Q: The target is a bacterial ParE-like toxin domain-containing protein.

Target sequence: MKSSTTQRFRERLAALPERIQREARESYRLFLTAPHSSSLRFKRVNRKRPYYSARVGRNYRVLGMLEDVTINWFWIGPHDEYDRLVAALN

Starting nanobody, numbered sequentially: QVQLQESGGGLVQPGGSLRLSCAASGFTDRIFLLYWVRQAPGEGREWVSVINVLTGKTYYADSVKGRFTIARDNVKNTLYLLMDSLKSDDTAVYYCAARATNPRTGLAHLHWGQGTQVTVSS

In silico complex, binder last:
Amino acid sequence: MKSSTTQRFRERLAALPERIQREARESYRLFLTAPHSSSLRFKRVNRKRPYYSARVGRNYRVLGMLEDVTINWFWIGPHDEYDRLVAALN
Amino acid sequence: QVQLQESGGGLVQPGGSLRLSCAASGFTDRIFLLYWVRQAPGEGREWVSVINVLTGKTYYADSVKGRFTIARDNVKNTLYLLMDSLKSDDTAVYYCAARATNPRTGLAHLHWGQGTQVTVSS
Repeated sequence: MKSSTTQRFRERLAALPERIQREARESYRLFLTAPHSSSLRFKRVNRKRPYYSARVGRNYRVLGMLEDVTINWFWIGPHDEYDRLVAALN
Repeated sequence: QVQLQESGGGLVQPGGSLRLSCAASGFTDRIFLLYWVRQAPGEGREWVSVINVLTGKTYYADSVKGRFTIARDNVKNTLYLLMDSLKSDDTAVYYCAARATNPRTGLAHLHWGQGTQVTVSS
């Protein structure tokens, strides 16, 4: 599976603590090289649209959309914000 | 569960051709990506090709572009890899893999076949 990021995602990432930025880079590397890793908890999070999530460290999540064979990551943030966002998806 | 069974590997001369097959069975309606992956002796696994089950769009590693073709028969639930112009560097175990969502948890698990050996002798 291929992976890309939006500009807004990269801006949000750069605003996070350095530890979270390192964990996000590691999760991205795992996604590209070992996509079967259970530590990623890669899962579909919307019935209608192909939204997917993965873990970054203990308390952060990323959201992306599958476009053909590429996940385009568009959001990163804390787990509580993620839960509210996912609950609001149509 | 998804089960995957590869076949069609063998010994070929450089410049030769092979067609690999991968029969998928079990809960195949949740599969959304299908892959060919290869592993040469002493090396890590290398993604060769992927197809999106819904759109039919394909992707190839640079090392195989123009020589390999991924194709799918959704009626038979069979994935193919057509390999032309084979080189010694193509010698590897070739795995079929499927990414499928668990309907209860949403987790997008990666399921693997057992692999089929392709040997290109010089």

A: None of the binders discussed here has been made or tested; their structures and binding effects are all predictions.

Q: How does changing the binder's threonine 55 to lysine, in CDR2, look for binding?

A: Unremarkable, with predicted binding about the same. Either side chain only grazes the target's Asp68, so the added positive charge finds no steady salt bridge. The starting design remains the incumbent, the best so far.

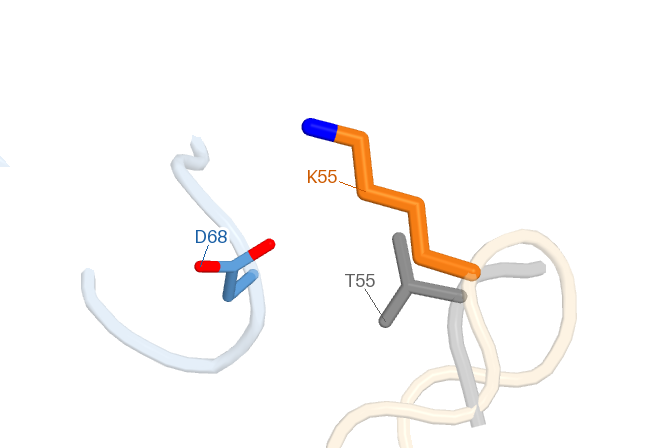
Threonine 55 to lysine near target Asp68, with the old side chain gray, the new one orange and target residues blue. Here and below, any dashes link polar atoms that lie close in one sampled model; a bond that most other predictions lack is treated as absent in the text.

Q: Does asparagine 52 to arginine, also in CDR2, make a better or a worse binder?

A: A far worse one, by prediction. The binder's Asn52 rests against target Asp68 and hydrogen-bonds to its backbone. Arginine might seem a natural partner for aspartate, but the variant cannot be placed reliably on the target. A long side chain probably cannot reproduce that close backbone contact.

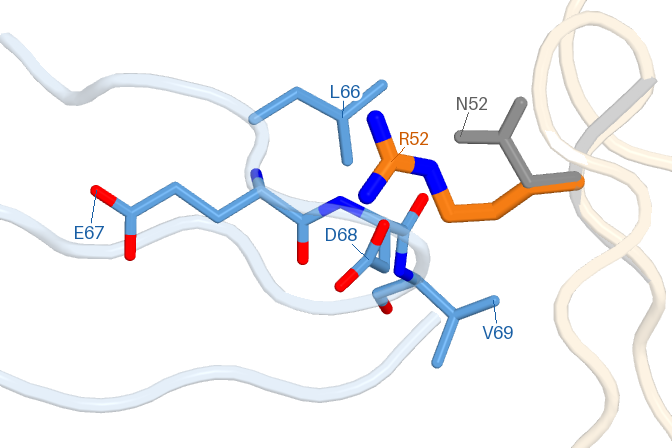
Asparagine 52 to arginine, overlaid on the earlier pose beside target Leu66, Glu67, Asp68 and Val69.

Q: Would you keep or drop tyrosine 59 to aspartate, in CDR2?

A: Keep it; predicted binding improves, making this the incumbent. The tyrosine hydrogen-bonds to target Lys2 and lies against both it and Val69. Aspartate trades those contacts for a salt bridge with Lys2, suggesting that pairing the charge is worth more here than the ring's packing.

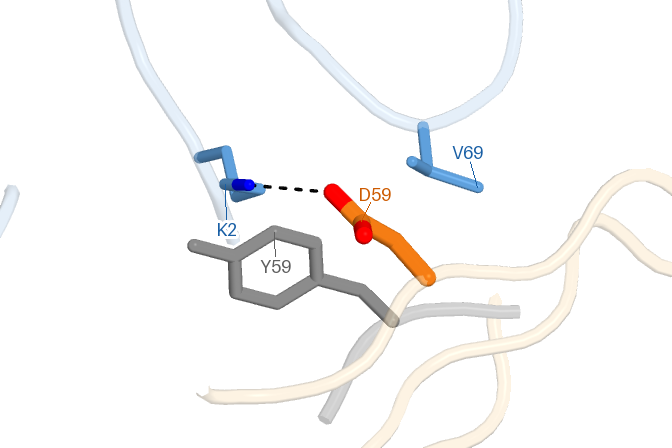
Tyrosine 59 to aspartate, with target Lys2 and Val69.

Q: Combining asparagine 52 to arginine with glycine 106 to tyrosine and leucine 107 to glutamine, both in CDR3, would impair recognition. True?

A: True, predicted recognition is severely impaired, and no dependable pose emerges. In the incumbent, Gly106 makes a backbone-to-backbone hydrogen bond with target Arg44, and Leu107 leans on target Arg41 and Lys43. The arginine substitution is already very damaging alone, so this round says little about the other two.

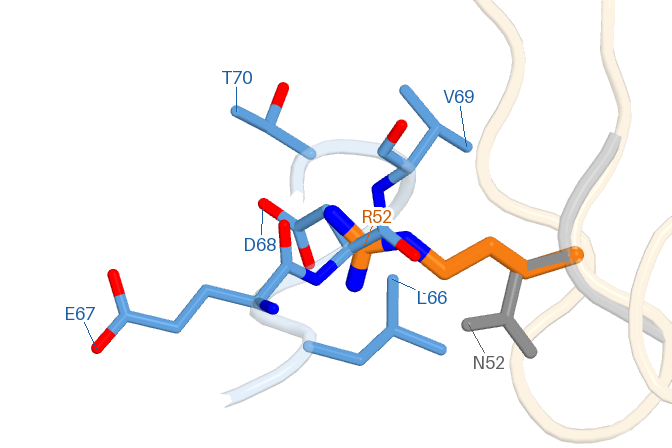
Asparagine 52 to arginine in the triple variant, overlaid on the earlier pose near target Leu66 through Thr70.

Q: Is the variant with leucine 107 to serine a stronger binder than the incumbent?

A: No, it is predicted to be weaker. Leucine packs against target Arg41 and Lys43, whose long side chains offer hydrocarbon surface despite their charged tips. Small, polar serine merely brushes target Phe42 and Lys43. Binder Leu33 and Ala108 gain contacts with target Leu66 and Tyr52, respectively, but apparently do not compensate.

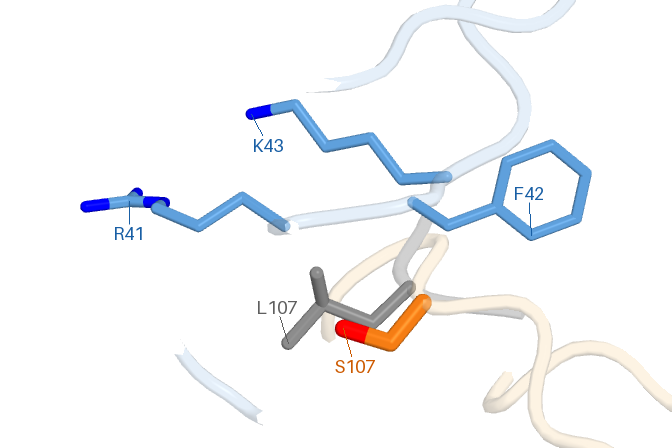
Leucine 107 to serine, with target Arg41, Phe42 and Lys43.

Q: How does leucine 107 to glutamine look on its own?

A: Poor; computed binding deteriorates. Glutamine still reaches target Lys43 but loses the packing against Arg41. Together with serine, this suggests that the position benefits from a nonpolar side chain spanning both residues. Leucine stays.

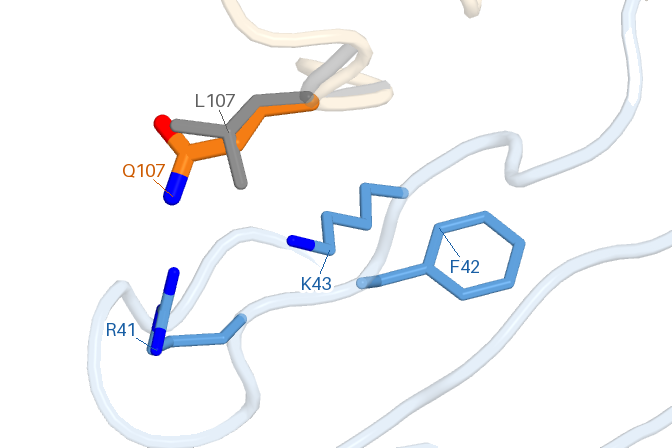
Leucine 107 to glutamine beside target Arg41, Phe42 and Lys43.

Q: Is the binder better or worse with asparagine 52 to leucine?

A: Much worse in the prediction, with no trustworthy pose. Leucine is close to asparagine in size, but its side chain cannot hydrogen-bond to the backbone of target Asp68. Excess length therefore cannot explain both replacements; losing a well-placed amide could.

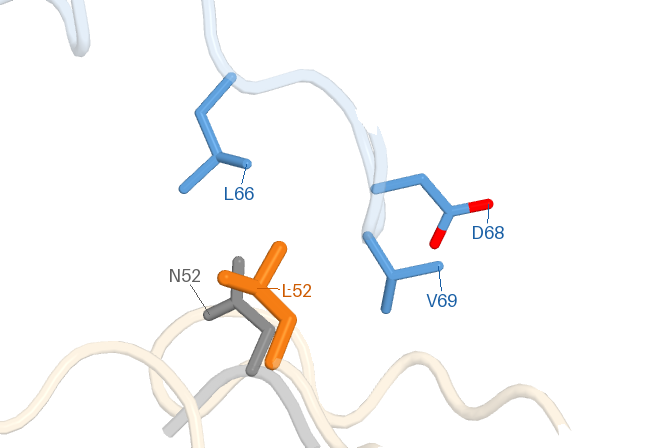
Asparagine 52 to leucine, with target Leu66, Asp68 and Val69.

Q: Would you keep or drop alanine 108 to valine, in CDR3?

A: Keep it as the new incumbent; modelled binding improves. Valine preserves alanine's backbone hydrogen bond and packing with target Phe42, while its extra methyl groups reach target Lys43 and Tyr52. That fuller fit seems to outweigh two lost contacts, binder Tyr35 with target Met1 and binder Arg99 with target Phe42.

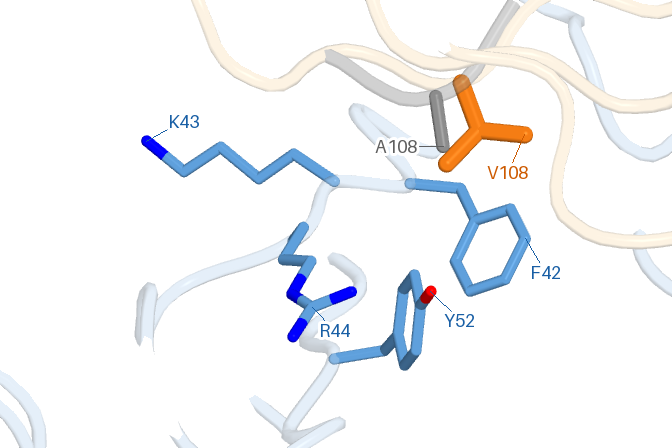
Alanine 108 to valine among target Phe42, Lys43, Arg44 and Tyr52.

Q: Isoleucine 51 to methionine, in CDR2, would impair recognition. True?

A: Not true; predicted recognition holds about steady. Both residues have only glancing contact with target Val69, so little changes at the interface. The incumbent stands.

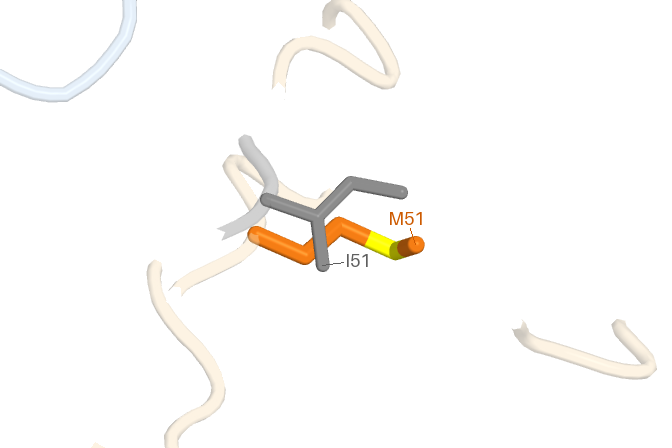
Isoleucine 51 to methionine, with no target residue close enough to draw.

Q: Does arginine 99 to methionine, in CDR3, give a stronger binder than the incumbent?

A: Yes, it is predicted to be stronger, and it takes over. Both side chains sit against target Met1 and Pro35, and binder Val108 loses its contact with target Lys43, so the contacts do not explain the gain. An uncharged side chain may simply suit those two nonpolar neighbors better.

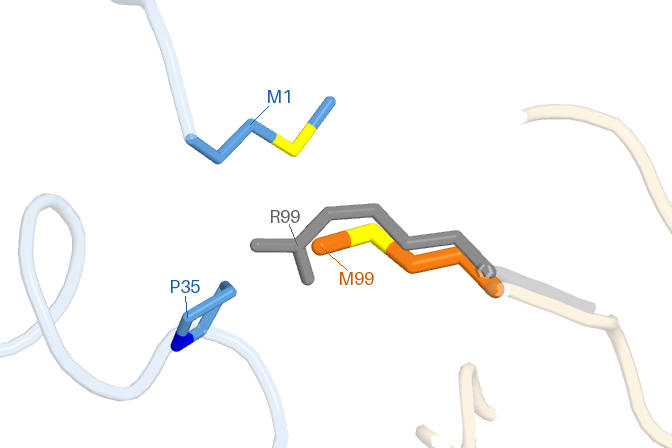
Arginine 99 to methionine, with target Met1 and Pro35.

Q: How does a round combining isoleucine 51 to methionine and threonine 58 to alanine in CDR2 with alanine 100 to threonine in CDR3 look?

A: Promising: predicted binding improves, and all three enter the incumbent. Position 51 still only skims target Val69, and the other two make no lasting target contact before or after. Elsewhere, binder Tyr35 now packs against target Met1 and hydrogen-bonds to its backbone, and binder Thr55 hydrogen-bonds to target Asp68, while binder Leu33 loses target Val69. The effect looks indirect, and no single substitution can take the credit.

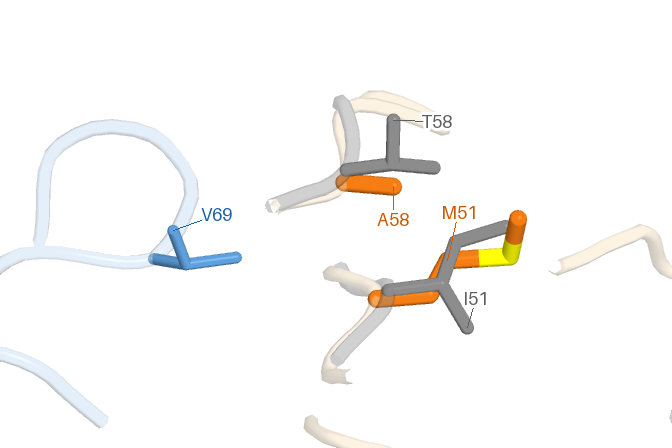
Isoleucine 51 to methionine and threonine 58 to alanine, with target Val69.

Q: Do leucine 33 to valine in CDR1, valine 50 to leucine in CDR2 and proline 103 to leucine in CDR3 together make a better or a worse binder?

A: A far worse one, as computed. The shorter Val33 hardly reaches target Met1, which binder Met99 also stops contacting, although binder Phe32 picks it up. Position 50 still meets target Val69, and position 103 keeps its backbone hydrogen bond to target Arg47. Binder Thr55 loses its bond to target Asp68, and binder Arg30 approaches the like-charged target Arg44. Any of these shifts could contribute, and the substitutions cannot be separated.

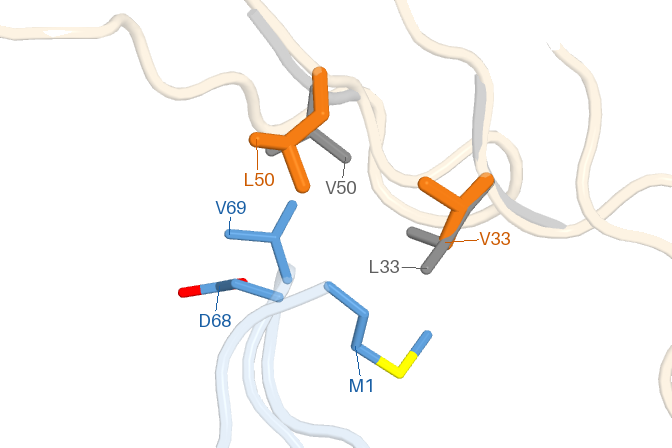
Valine 50 to leucine and leucine 33 to valine, with target Met1, Asp68 and Val69.

Q: Would you keep or drop a CDR3 variant with proline 103 to aspartate, leucine 107 to phenylalanine and valine 108 to isoleucine?

A: Drop it; predicted binding suffers badly. Position 103 loses its hydrogen bond to target Arg47, and phenylalanine only grazes target Arg41 and Lys43. Isoleucine contacts target Phe42, Lys43 and Tyr52 but lacks the backbone bond to Phe42. Together, the substitutions may unseat the loop.

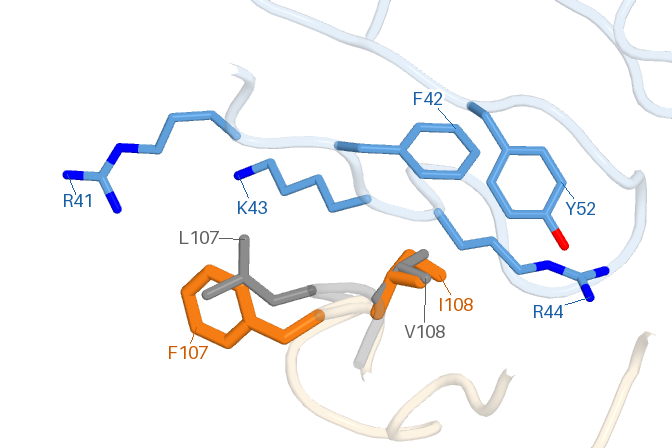
Valine 108 to isoleucine and leucine 107 to phenylalanine, with target Arg41 through Arg44 and Tyr52.

Q: Leucine 33 to glycine, with threonine 101 to arginine and leucine 110 to asparagine in CDR3, would impair recognition. True?

A: True, recognition is expected to fall sharply. In the incumbent, Leu33 covers target Met1, Leu110 lies against target His36, and Thr101 lightly touches target Arg44 and Tyr52. Removing two leucines and adding positive charge near Arg44 are plausible costs, but the variant's pose is too uncertain to tell which matters.

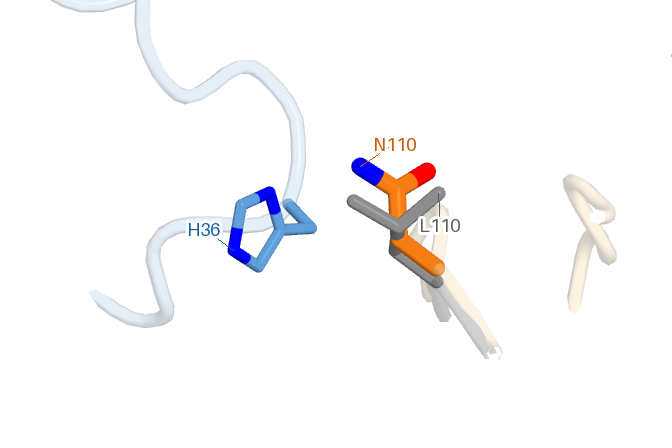
Leucine 110 to asparagine, overlaid on the earlier pose beside target His36.

Q: Is the variant with aspartate 59 to glutamate stronger than the incumbent?

A: No, its predicted binding is about equivalent, so aspartate stays. The longer glutamate retains the salt bridge to target Lys2 and adds packing against Lys2 and Val69. The shared negative charge seems to be what counts.

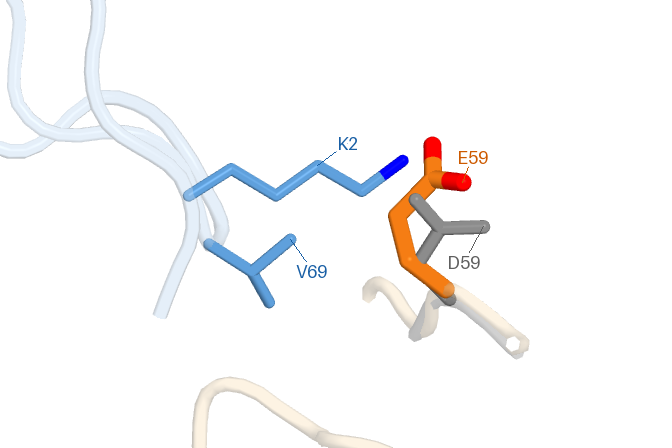
Aspartate 59 to glutamate, with target Lys2 and Val69.

Q: How does reverting methionine 51 to isoleucine look?

A: Unremarkable; modelled binding hardly moves, and methionine stays. Either residue just brushes target Val69. This suggests that the earlier triple substitution owes its gain to binder Ala58, Thr100 or both.

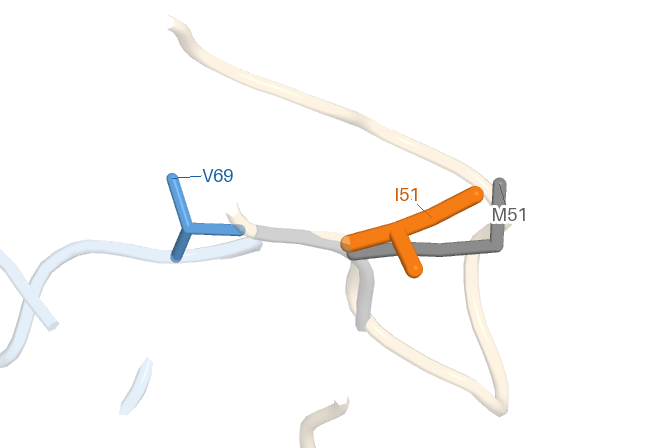
Methionine 51 to isoleucine near target Val69.

Q: Does valine 108 to isoleucine alone make a better or a worse binder?

A: A worse one, by prediction, so valine stays. Both keep the backbone bond to target Phe42 and pack against Phe42 and Tyr52, leaving the contacts with no explanation to offer. Since valine also beats alanine, the space may best fit an intermediate size.

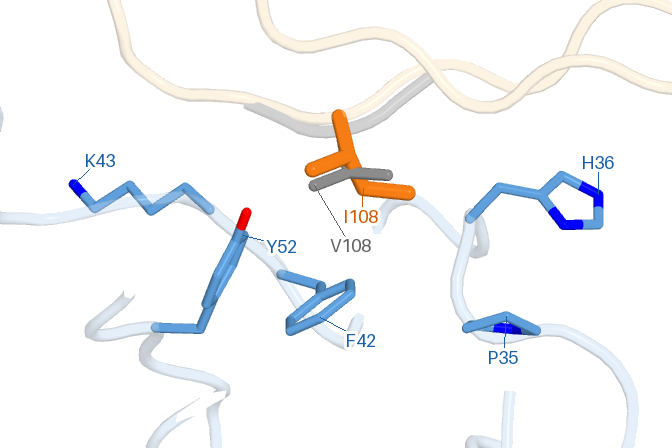
Valine 108 to isoleucine among target Pro35, His36, Phe42, Lys43 and Tyr52.

Q: Would you keep or drop the combined reversion of methionine 51 to isoleucine, alanine 58 to threonine and aspartate 59 to tyrosine?

A: Drop it; predicted binding weakens. Tyrosine rests on target Val69 but gives up the salt bridge to Lys2, and binder Thr55 loses its hydrogen bond to target Asp68. Binder Phe32 gains target Met1, while positions 51 and 58 make no stable contact. The lost charge pair is a likely cause, given the earlier round at position 59, though position 58 may contribute.

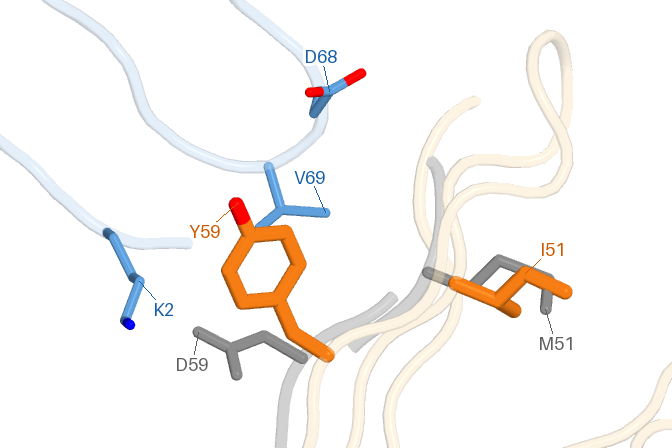
Aspartate 59 to tyrosine and methionine 51 to isoleucine, with target Lys2, Asp68 and Val69.

Q: Which design is best overall?

A: The incumbent carrying isoleucine 51 to methionine, threonine 58 to alanine, tyrosine 59 to aspartate, arginine 99 to methionine, alanine 100 to threonine and alanine 108 to valine. It is predicted to bind far better than the start, with a confidently modelled interface.

Its sequence: QVQLQESGGGLVQPGGSLRLSCAASGFTDRIFLLYWVRQAPGEGREWVSVMNVLTGKADYADSVKGRFTIARDNVKNTLYLLMDSLKSDDTAVYYCAAMTTNPRTGLVHLHWGQGTQVTVSS

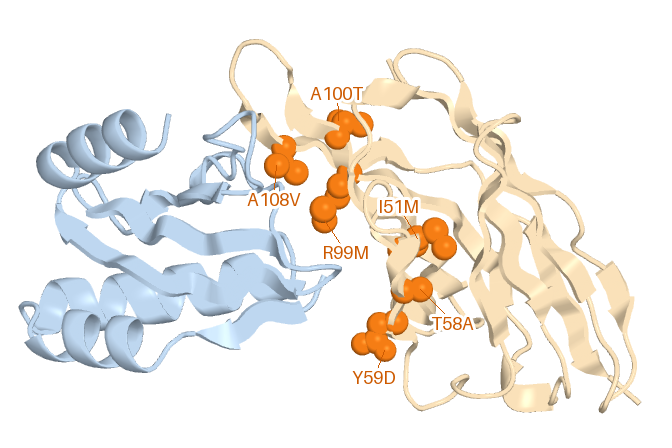
The whole final complex, with the target pale blue, the binder pale orange and side chains that differ from the start as orange spheres.

Q: What does this target want from a binder?

A: In CDR2, the predictions favor asparagine at 52, bonded to the backbone of target Asp68, and aspartate or glutamate at 59, paired with target Lys2. In CDR3, they favor methionine over arginine at 99 beside target Met1 and Pro35, leucine at 107 across target Arg41 and Lys43, and valine at 108 against target Phe42 and Tyr52. The backbone at binder positions 103, 106 and 108 hydrogen-bonds to target Arg47, Arg44 and Phe42, respectively.

The favored design also sets binder Leu33 and Tyr35 on target Met1, Phe32 on target Tyr52 and Leu66, Val50 on target Val69 and Leu110 on target His36, though no round isolates their contributions.

The predictions argue against arginine or leucine at 52, serine or glutamine at 107, and going smaller or larger than valine at 108. A charged target residue does not always call for the opposite charge, because the useful contact may be with its backbone or the nonpolar part of its side chain.